The starting design was a 116-residue nanobody directed at a RelE/StbE family addiction module toxin from the Microgenomates group.

Target sequence: MSQSYQVEYLPLTEKFFKKHPANLCSQILEKVDLVARDPFAPNSNLTQLKDPISGFRLRIGDFRIIYVLDKENRRLVVVKIDHRSSVYKP

Starting nanobody: EVQLVESGGGLVQAGGSLRLSCAASGSISSIEIAGWYRQAPGKQRVVVASIDDDGDTGYSNSVKGRFTISRDNAKNTVYLQMNSLKPEDTAVYYCWLLTSDDRFYWGQGTQVTVSS

Modelled complex:
Amino acid sequence: MSQSYQVEYLPLTEKFFKKHPANLCSQILEKVDLVARDPFAPNSNLTQLKDPISGFRLRIGDFRIIYVLDKENRRLVVVKIDHRSSVYKP
Amino acid sequence: EVQLVESGGGLVQAGGSLRLSCAASGSISSIEIAGWYRQAPGKQRVVVASIDDDGDTGYSNSVKGRFTISRDNAKNTVYLQMNSLKPEDTAVYYCWLLTSDDRFYWGQGTQVTVSS
């Protein structure tokens, strides 16, 4: 009965995962996988983005994950990950 | 209503080049991230390239070194320069973008056909 979506990460997000510790990356992957198991379940950390495509912002601590749903192919495509902690200092 | 308009597709021989453009039909907020997907006949949509507001880019392995995504913030336009085209690149190419006011825009696609 669940309508799990397959998760895809855009290549841009690869740079985020390479820059951050493995435990933080695993936390993001796990939380996104949980959302993908039922993307339409109520979730207080989700905000639906404006306009006609199925875009969402997921909050995970200091991270912001932007994804879109491809309902036709049951894919959840992560387009951006932001991390505000660990400001890079020159 | 603002719409994305892709252009630059067409028929090209293998080894050739095409430059795709994607522009909004009206006023939009600044672009936070943009990208291109393609869908070949009978296949799922797959990512080809993306670019963020810092100018960082990402490419799928199948197009790395051959395709270049770029943007012109003054024109709110996104480009995909496609070089060394292969028949496997034949697909409908779609652009999309996320603006700073949390709006997604998605194009209707432009056909690219690469003949051998």
């Amino acid at each position: 009965m669940s309508q799990s979506y397959q998760v895809e990460y855009l290549p841009l997000t690869e740079k985020f995962f390479k820059k951050h510790p493995a435990n933080l990356c695993s936390q993001i992957l796990e939380k996104v996988d949980l959302v993908a198991r039922d993307p339409f379940a109520p979730n207080s950390n989700l905000t639906q983005l404006k306009d006609p495509i199925s875009g969402f912002r997921l909050r995970i601590g200091d991270f912001r994950i932007i994804y879109v749903l491809d309902k036709e192919n049951r894919r959840l495509v992560v387009v951006k990950i932001d991390h505000r902690s660990s400001v890079y200092k020159p | 209503e603002v719409q994305l308009v892709e252009s630059g597709g067409g028929l090209v021989q293998a080894g050739g080049s095409l430059r795709l453009s994607c522009a909004a039909s009206g006023s939009i907020s600044s672009i936070e991230i943009a990208g291109w997907y393609r869908q070949a006949p009978g296949k799922q949509r797959v990512v080809v390239a993306s670019i963020d507001d810092d100018g960082d880019t990402g490419y799928s392995n199948s197009v790395k070194g051959r395709f270049t995504i770029s943007r012109d913030n003054a024109k709110n336009t996104v480009y995909l320069q496609m070089n060394s085209l292969k028949p496997e690149d034949t697909a409908v190419y779609y652009c999309w973008l996320l603006t700073s006011d949390d709006r997604f825009y998605w194009g209707q696609g432009t056909q690219v056909t690469v003949s051998s």

All structures and binding effects described here were computed, and none should be taken as an experimental result. Residues are numbered sequentially along each chain, without an antibody numbering scheme.

The nanobody sat against the target's strands and a neighboring helix. From CDR3, F104 lay across target L49, I53, G55, I66, V68 and V79, while W96 touched target L10 and V79. I33 in CDR1, with S50 and D52 in CDR2, met the helix at target L12. Framework residues Y37, R45, V47 and W106 also made contact. A script chose the replacements, and each trial was compared with the current lead, initially this design.

## Trial 1: L98I+F104Y

In CDR3, L98 touched target I66, and F104 covered the hydrophobic patch beside it. Predicted binding was essentially unchanged, so the starting design stayed. I98 moved to target L49, and Y104 kept only target V68. The contacts did not explain why so much lost packing cost so little.

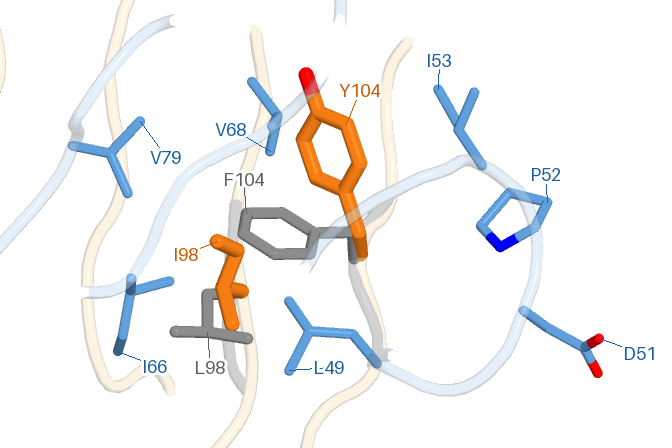
F104Y and L98I near target L49, I66 and V68, with old side chains gray, new ones orange and target residues blue. In every panel, a dashed line is a polar contact in that particular model; a bond that most other predictions lack is treated as absent in the text.

## Trial 2: I33V+D102E

I33 in CDR1 contacted target L12 and V79, while D102 in CDR3 touched target L49 and formed a salt bridge with target R57. The variant was predicted to bind far more tightly and became the current lead. V33 lay against target V79 and K80. E102 bridged both target R57 and R64, probably helped by its extra methylene, although either replacement could have supplied the gain.

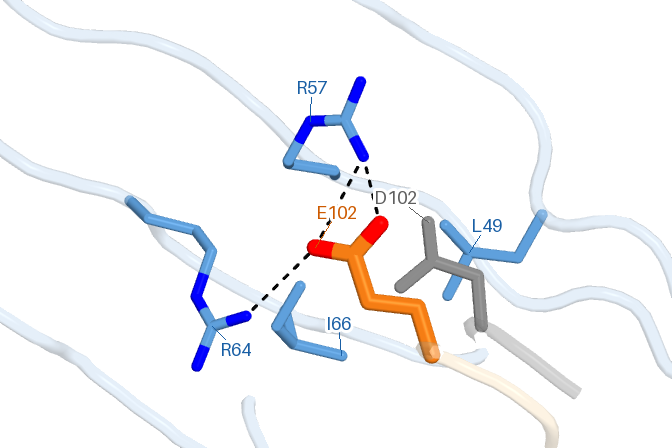
D102E beside target L49, R57 and R64.

## Trial 3: D53E+D56Y

In CDR2, D53 only grazed target K80, and D56 formed a salt bridge with target K15. Predicted binding improved, and both replacements were carried forward. The longer E53 made a salt bridge with target K80, and Y56 rested against target K15, while binder D52 left target L12. Aromatic rings pack well against a lysine's hydrocarbon stem, which may have offset the lost charge pair.

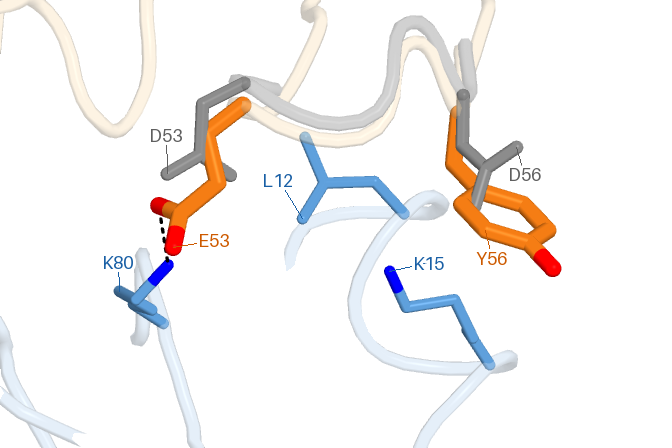
D56Y and D53E with target L12, K15 and K80.

## Trial 4: Y59D+L98F+Y105F

Y59 in CDR2 brushed target P11. In CDR3, L98 now touched target I66 and K80, and Y105 had no lasting contact. The combination outperformed the current lead in silico and replaced it. All three positions kept the same partners, or lack of them. The larger F98 may have filled its space better, but its contribution was not isolated.

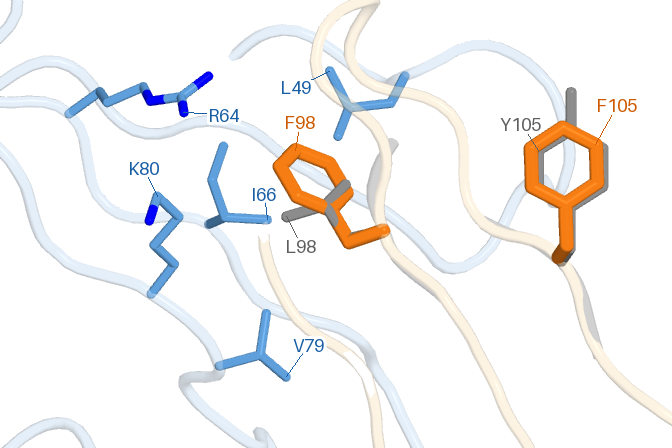
L98F and Y105F, with target I66, V79 and K80.

## Trial 5: V33D+F104V

V33 rested against target K80. F104 covered target L49, P52, G55, I66, V68 and V79, with a hydrogen bond from its backbone to that of target D51. The pair was expected to reduce affinity sharply and was dropped. The variant could not be placed reliably on the target. Losing the ring or adding a charge at a packing position could each have been responsible.

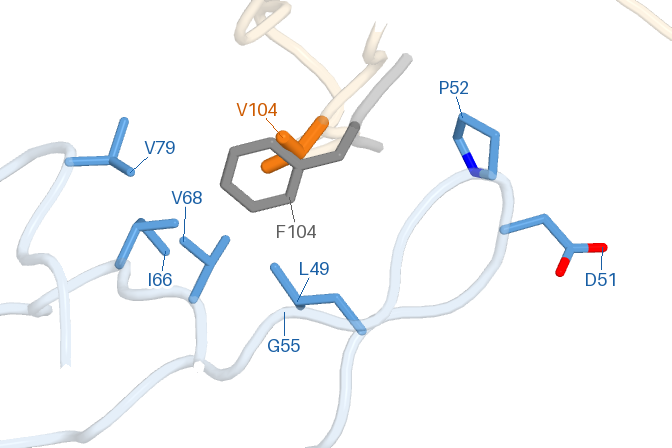
F104V with target L49, I66, V68 and V79.

## Trial 6: E53L+Y56R

E53 paired with target K80, and Y56 lay on target L12 and K15. Predicted binding was greatly reduced, and the current lead stood. L53 found no stable partner, R56 sat near target K19, and binder D52 and D54 lost their salt bridges to target K15. Removing an acid and adding a base probably suited this lysine-rich surface poorly, even though binder E32 gained a bridge to target K80.

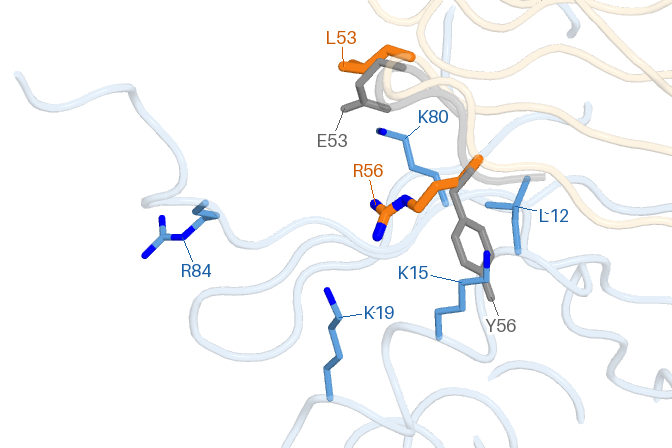
Y56R and E53L among target K15, K19 and K80.

## Trial 7: D59Y+E102D

D59 made glancing contact with target P11, while E102 touched target L49 and bridged target R57 and R64. These two reversions underperformed in silico and were not kept. Y59 remained peripheral. D102 retained both salt bridges but no longer packed against target R57, suggesting that glutamate's length offered something beyond reach for its charge.

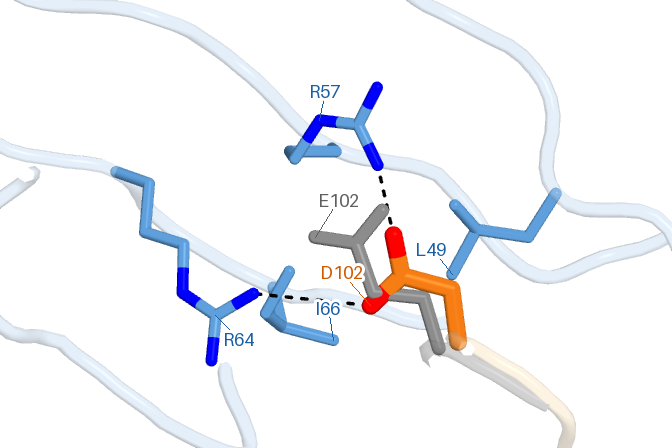
E102D with target L49, R57 and R64.

## Trial 8: D54Q+R103N

D54 in CDR2 formed a salt bridge with target K15, and R103 in CDR3 formed one with target D51. The variant was predicted to bind more weakly and was set aside. Q54 hydrogen-bonded to target K15, N103 skimmed target K50, and binder W106 lost target V68. Neutral amides were probably poor substitutes for the two charge pairs.

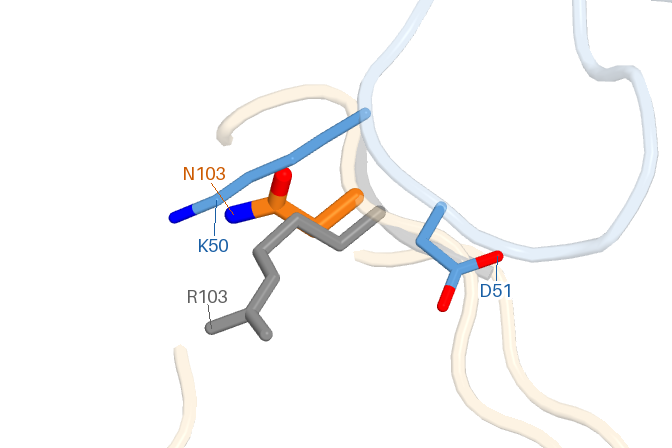
R103N beside target K50 and D51.

## Trial 9: D54Y+F98Y

D54 paired with target K15, and F98 sat against target I66 and K80. Together the replacements were predicted to destabilize the complex, so neither was adopted. Y98 kept both neighbors, whereas Y54 had no consistent contact. The missing salt bridge was the visible loss, though the added hydroxyl at 98 may also have mattered.

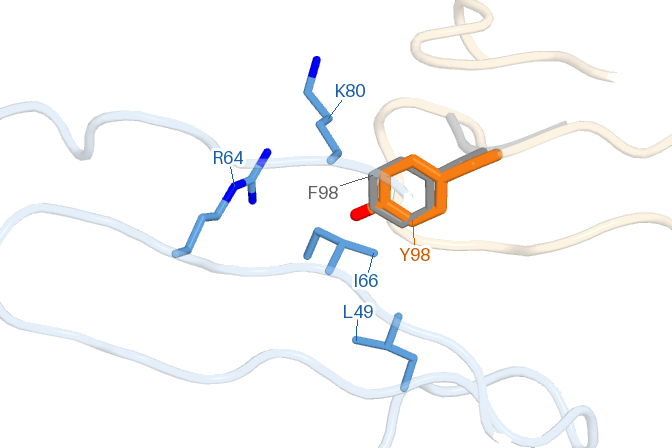
F98Y near target I66 and K80.

## Trial 10: D54N+F104Y

D54 supplied a charge opposite target K15, and F104 spanned the hydrophobic patch. Much weaker binding was predicted, leaving the current lead in place. N54 lost the lysine. Y104 still covered most of the patch, but the backbone hydrogen bond to target D51 disappeared, as did binder W106's contact with target V68. Since F104Y had been tolerated alongside L98I in trial 1, the hydroxyl could not simply be blamed.

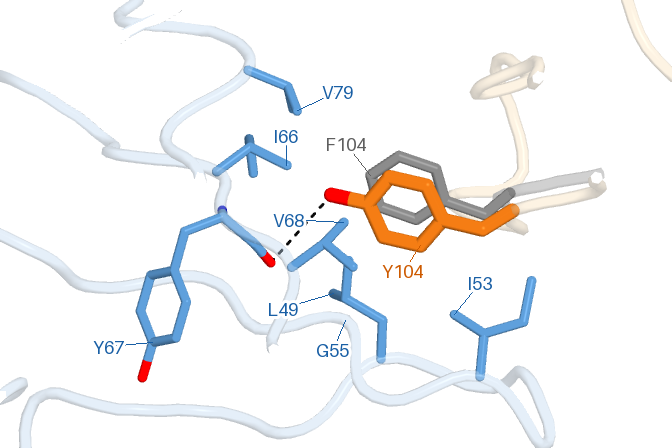
F104Y among target L49, I53, I66, V68 and V79.

## Trial 11: S50R+R103N+F104Y

S50 in CDR2 touched target L12, R103 paired with target D51, and F104 occupied the patch. This set was expected to reduce affinity severely and was discarded. No dependable binding arrangement emerged. Arginine may have been too bulky beside the target helix, but the three effects could not be separated.

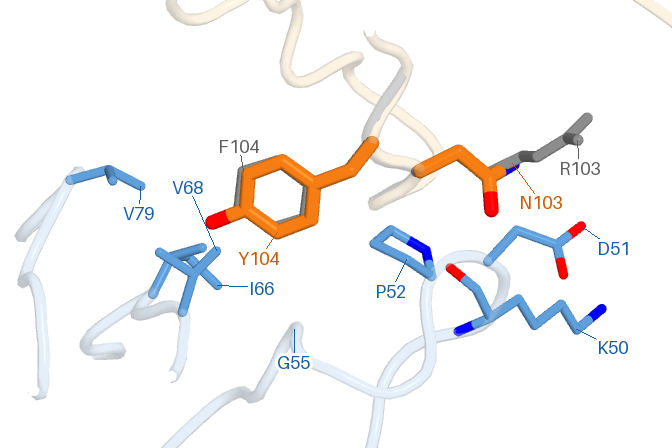
F104Y and R103N near target K50, D51 and V68, with the variant laid onto the earlier design's pose.

## Trial 12: I51L+Y56Q+F104Q

Binder I51 in CDR2 grazed target L12, Y56 covered target L12 and K15, and F104 lay over the strands. The variant underperformed badly in silico and was not retained. The nanobody shifted, and its E32 lost the salt bridge to target R64. L51 stayed marginal, Q56 scarcely reached target K15, and Q104 touched only target P52 and V68. Exchanging two rings for polar amides probably removed too much nonpolar packing.

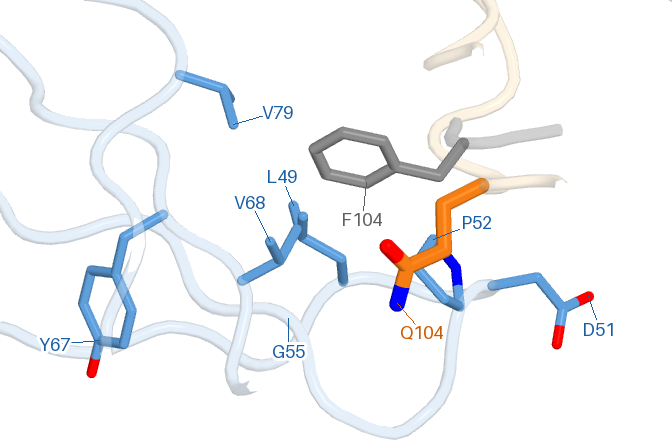
F104Q with target L49, P52, V68 and V79.

## Trial 13: D52F+R103S

Binder D52 in CDR2 bridged to target K15, and R103 to target D51. Predicted binding fell steeply, and the current lead remained. F52 packed against target L12 and K15, while S103 hardly reached target D51. The new hydrophobic contact apparently did not make up for two lost salt bridges.

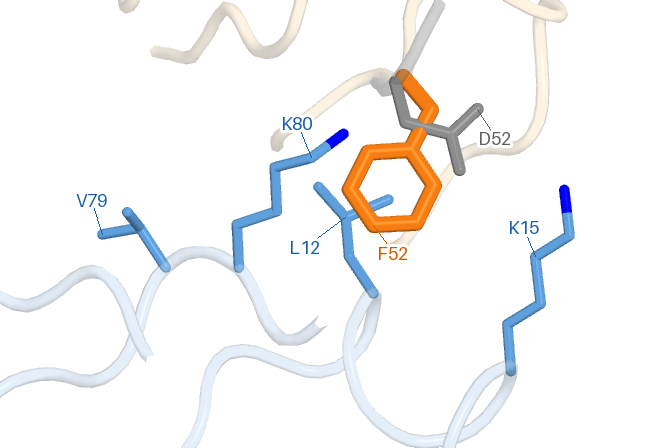
D52F beside target L12 and K15.

## Trial 14: S50P+D52Q+Y56L

All three positions faced the target helix: S50 touched L12, D52 paired with K15, and Y56 contacted both. The replacements were predicted to destabilize the complex strongly and were rejected. P50 reached target L10, P11 and L12, but Q52 touched only target L12, and L56 only target K15. Losing a charge and a ring plausibly outweighed the added contacts, and proline may have strained the backbone.

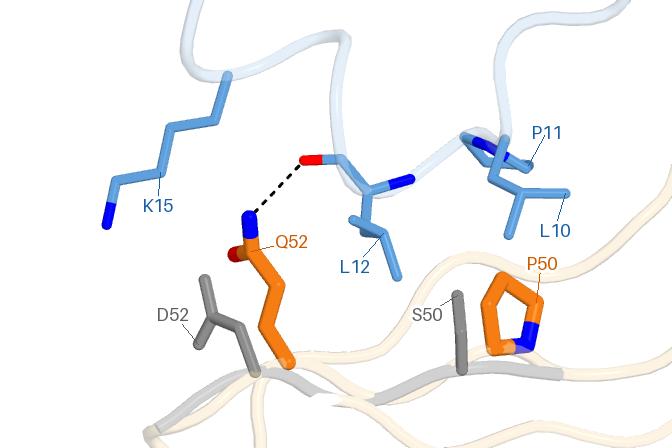
S50P and D52Q with target L10, P11, L12 and K15.

## Trial 15: E32W+E102D

E32 in CDR1 bridged to target R64 and touched target K80, though it lay near the like-charged target D82. E102 engaged target L49, R57 and R64. Predicted binding was reduced, and the pair was dropped. W32 kept only target K80, and D102 held its salt bridges but lost its packing. Any relief from repulsion was seemingly too small to cover these losses.

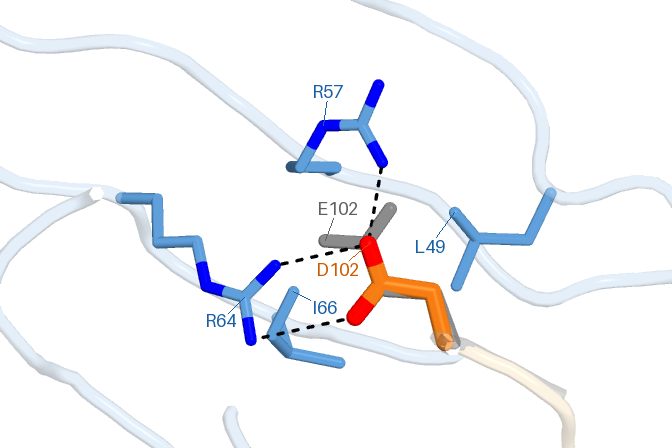
E102D near target L49, R57 and R64.

## Trial 16: R103H+F104H

R103 paired with target D51, next to F104 on the hydrophobic patch. The double histidine variant was predicted to bind far more weakly and was not carried forward. H103 touched target K50, and H104 contacted only target S54 and V68, hydrogen-bonding to the serine. Binder W96 also lost target L10. Polar and mostly uncharged, histidine probably reproduced neither the salt bridge nor the broad nonpolar cover.

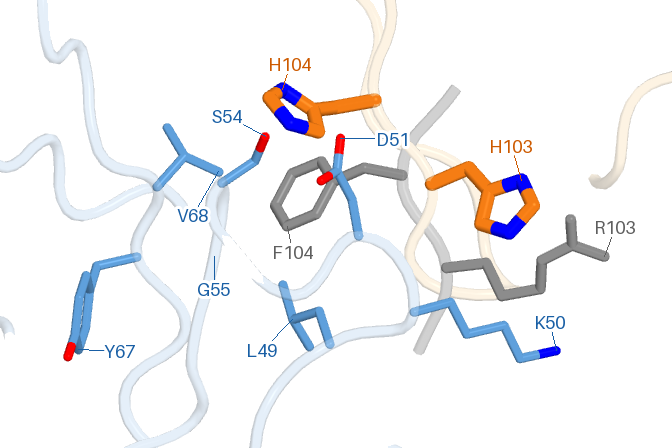
F104H and R103H among target K50, D51, S54 and V68.

## Trial 17: E32W+S50F

E32 contacted target R64 and K80, and S50 sat against target L12. A large loss of affinity was expected, so the current lead held. W32 merely brushed target R64, while F50 lay on target P11 and L12. Binder V33 moved from target K80 to L12, suggesting that the added bulk disturbed the fit, on top of the lost salt bridge.

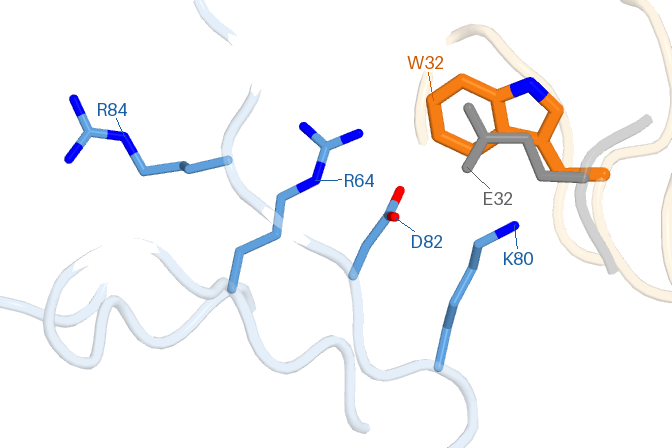
E32W with target R64, K80 and D82.

## Trial 18: Y56E+F98L

Y56 covered target L12 and K15, and F98 touched target I66 and K80. In silico the variant greatly underperformed the current lead, which was kept. L98 retained both partners, but E56 only skimmed the target helix and made no salt bridge. Packing seemed more useful at 56 than another acid, though the smaller residue at 98 may have shared the cost.

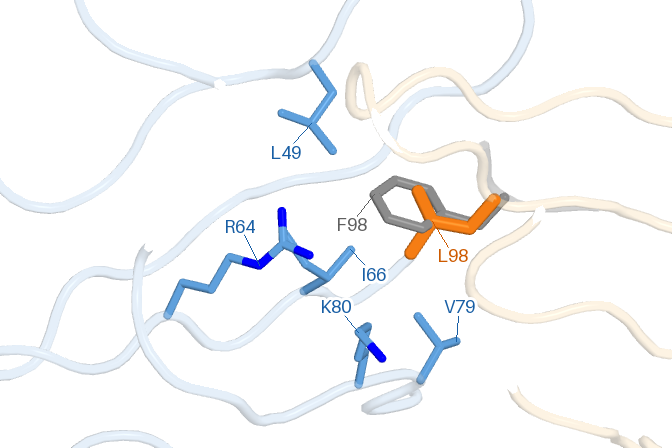
F98L near target I66, V79 and K80.

## Trial 19: D54G+F98L+F104P

D54 paired with target K15, F98 contacted target I66 and K80, and F104 spanned the patch. Predicted binding was drastically reduced, and the replacements were discarded. G54 made no lasting contact, L98 kept only target I66, and P104 only target L49. Proline lacks both an aromatic ring and a backbone NH, so it probably suited this position poorly.

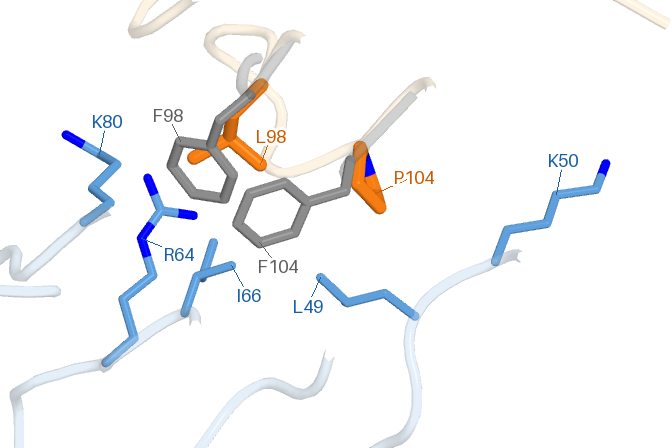
F104P and F98L near target L49, I66 and K80, with the old binder laid onto the new pose.

## The final design and what the target wants

The best design came from trial 4 and carried I33V+D53E+D56Y+Y59D+L98F+D102E+Y105F. It was predicted to bind far more tightly than the starting nanobody, with a confidently modelled interface.

Final sequence: EVQLVESGGGLVQAGGSLRLSCAASGSISSIEVAGWYRQAPGKQRVVVASIDEDGYTGDSNSVKGRFTISRDNAKNTVYLQMNSLKPEDTAVYYCWLFTSDERFFWGQGTQVTVSS

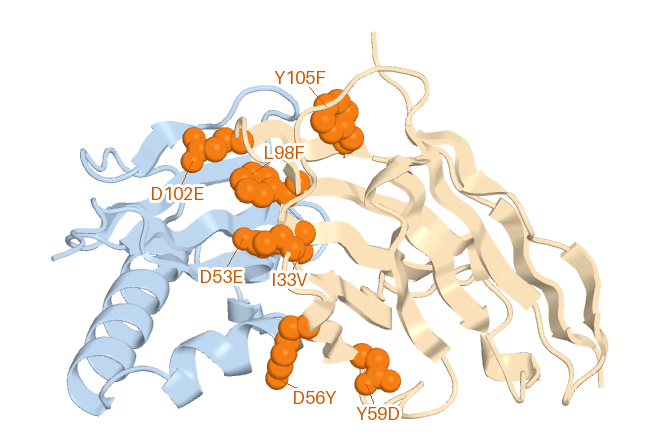
The whole final complex, with the target pale blue, the binder pale orange and side chains that differ from the start as orange spheres.

Every trial combined replacements, so the preferences at single positions remained inferences. The predictions favored a hydrophobic center in CDR3: F104 over target L49, I66, V68 and V79, F98 against target I66 and K80, and W96 on target L10 and V79. At the target helix, they favored tyrosine at binder position 56 and a small serine at 50, with a compact valine at 33 near target K80.

Around this center, they favored complementary charges. Binder D52 and D54 faced target K15, E53 reached target K80, E32 met target R64, and E102 spanned target R57 and R64. Glutamate was preferred to aspartate at 102. Binder R103 paired with target D51, and framework R45 with target D70 and E72. Binder positions 59 and 105 contributed little direct contact.

The predictions argued against neutralizing these charge pairs, putting a smaller or more polar residue at 104, crowding position 50, or placing a positive charge at 56 beside the target's lysines.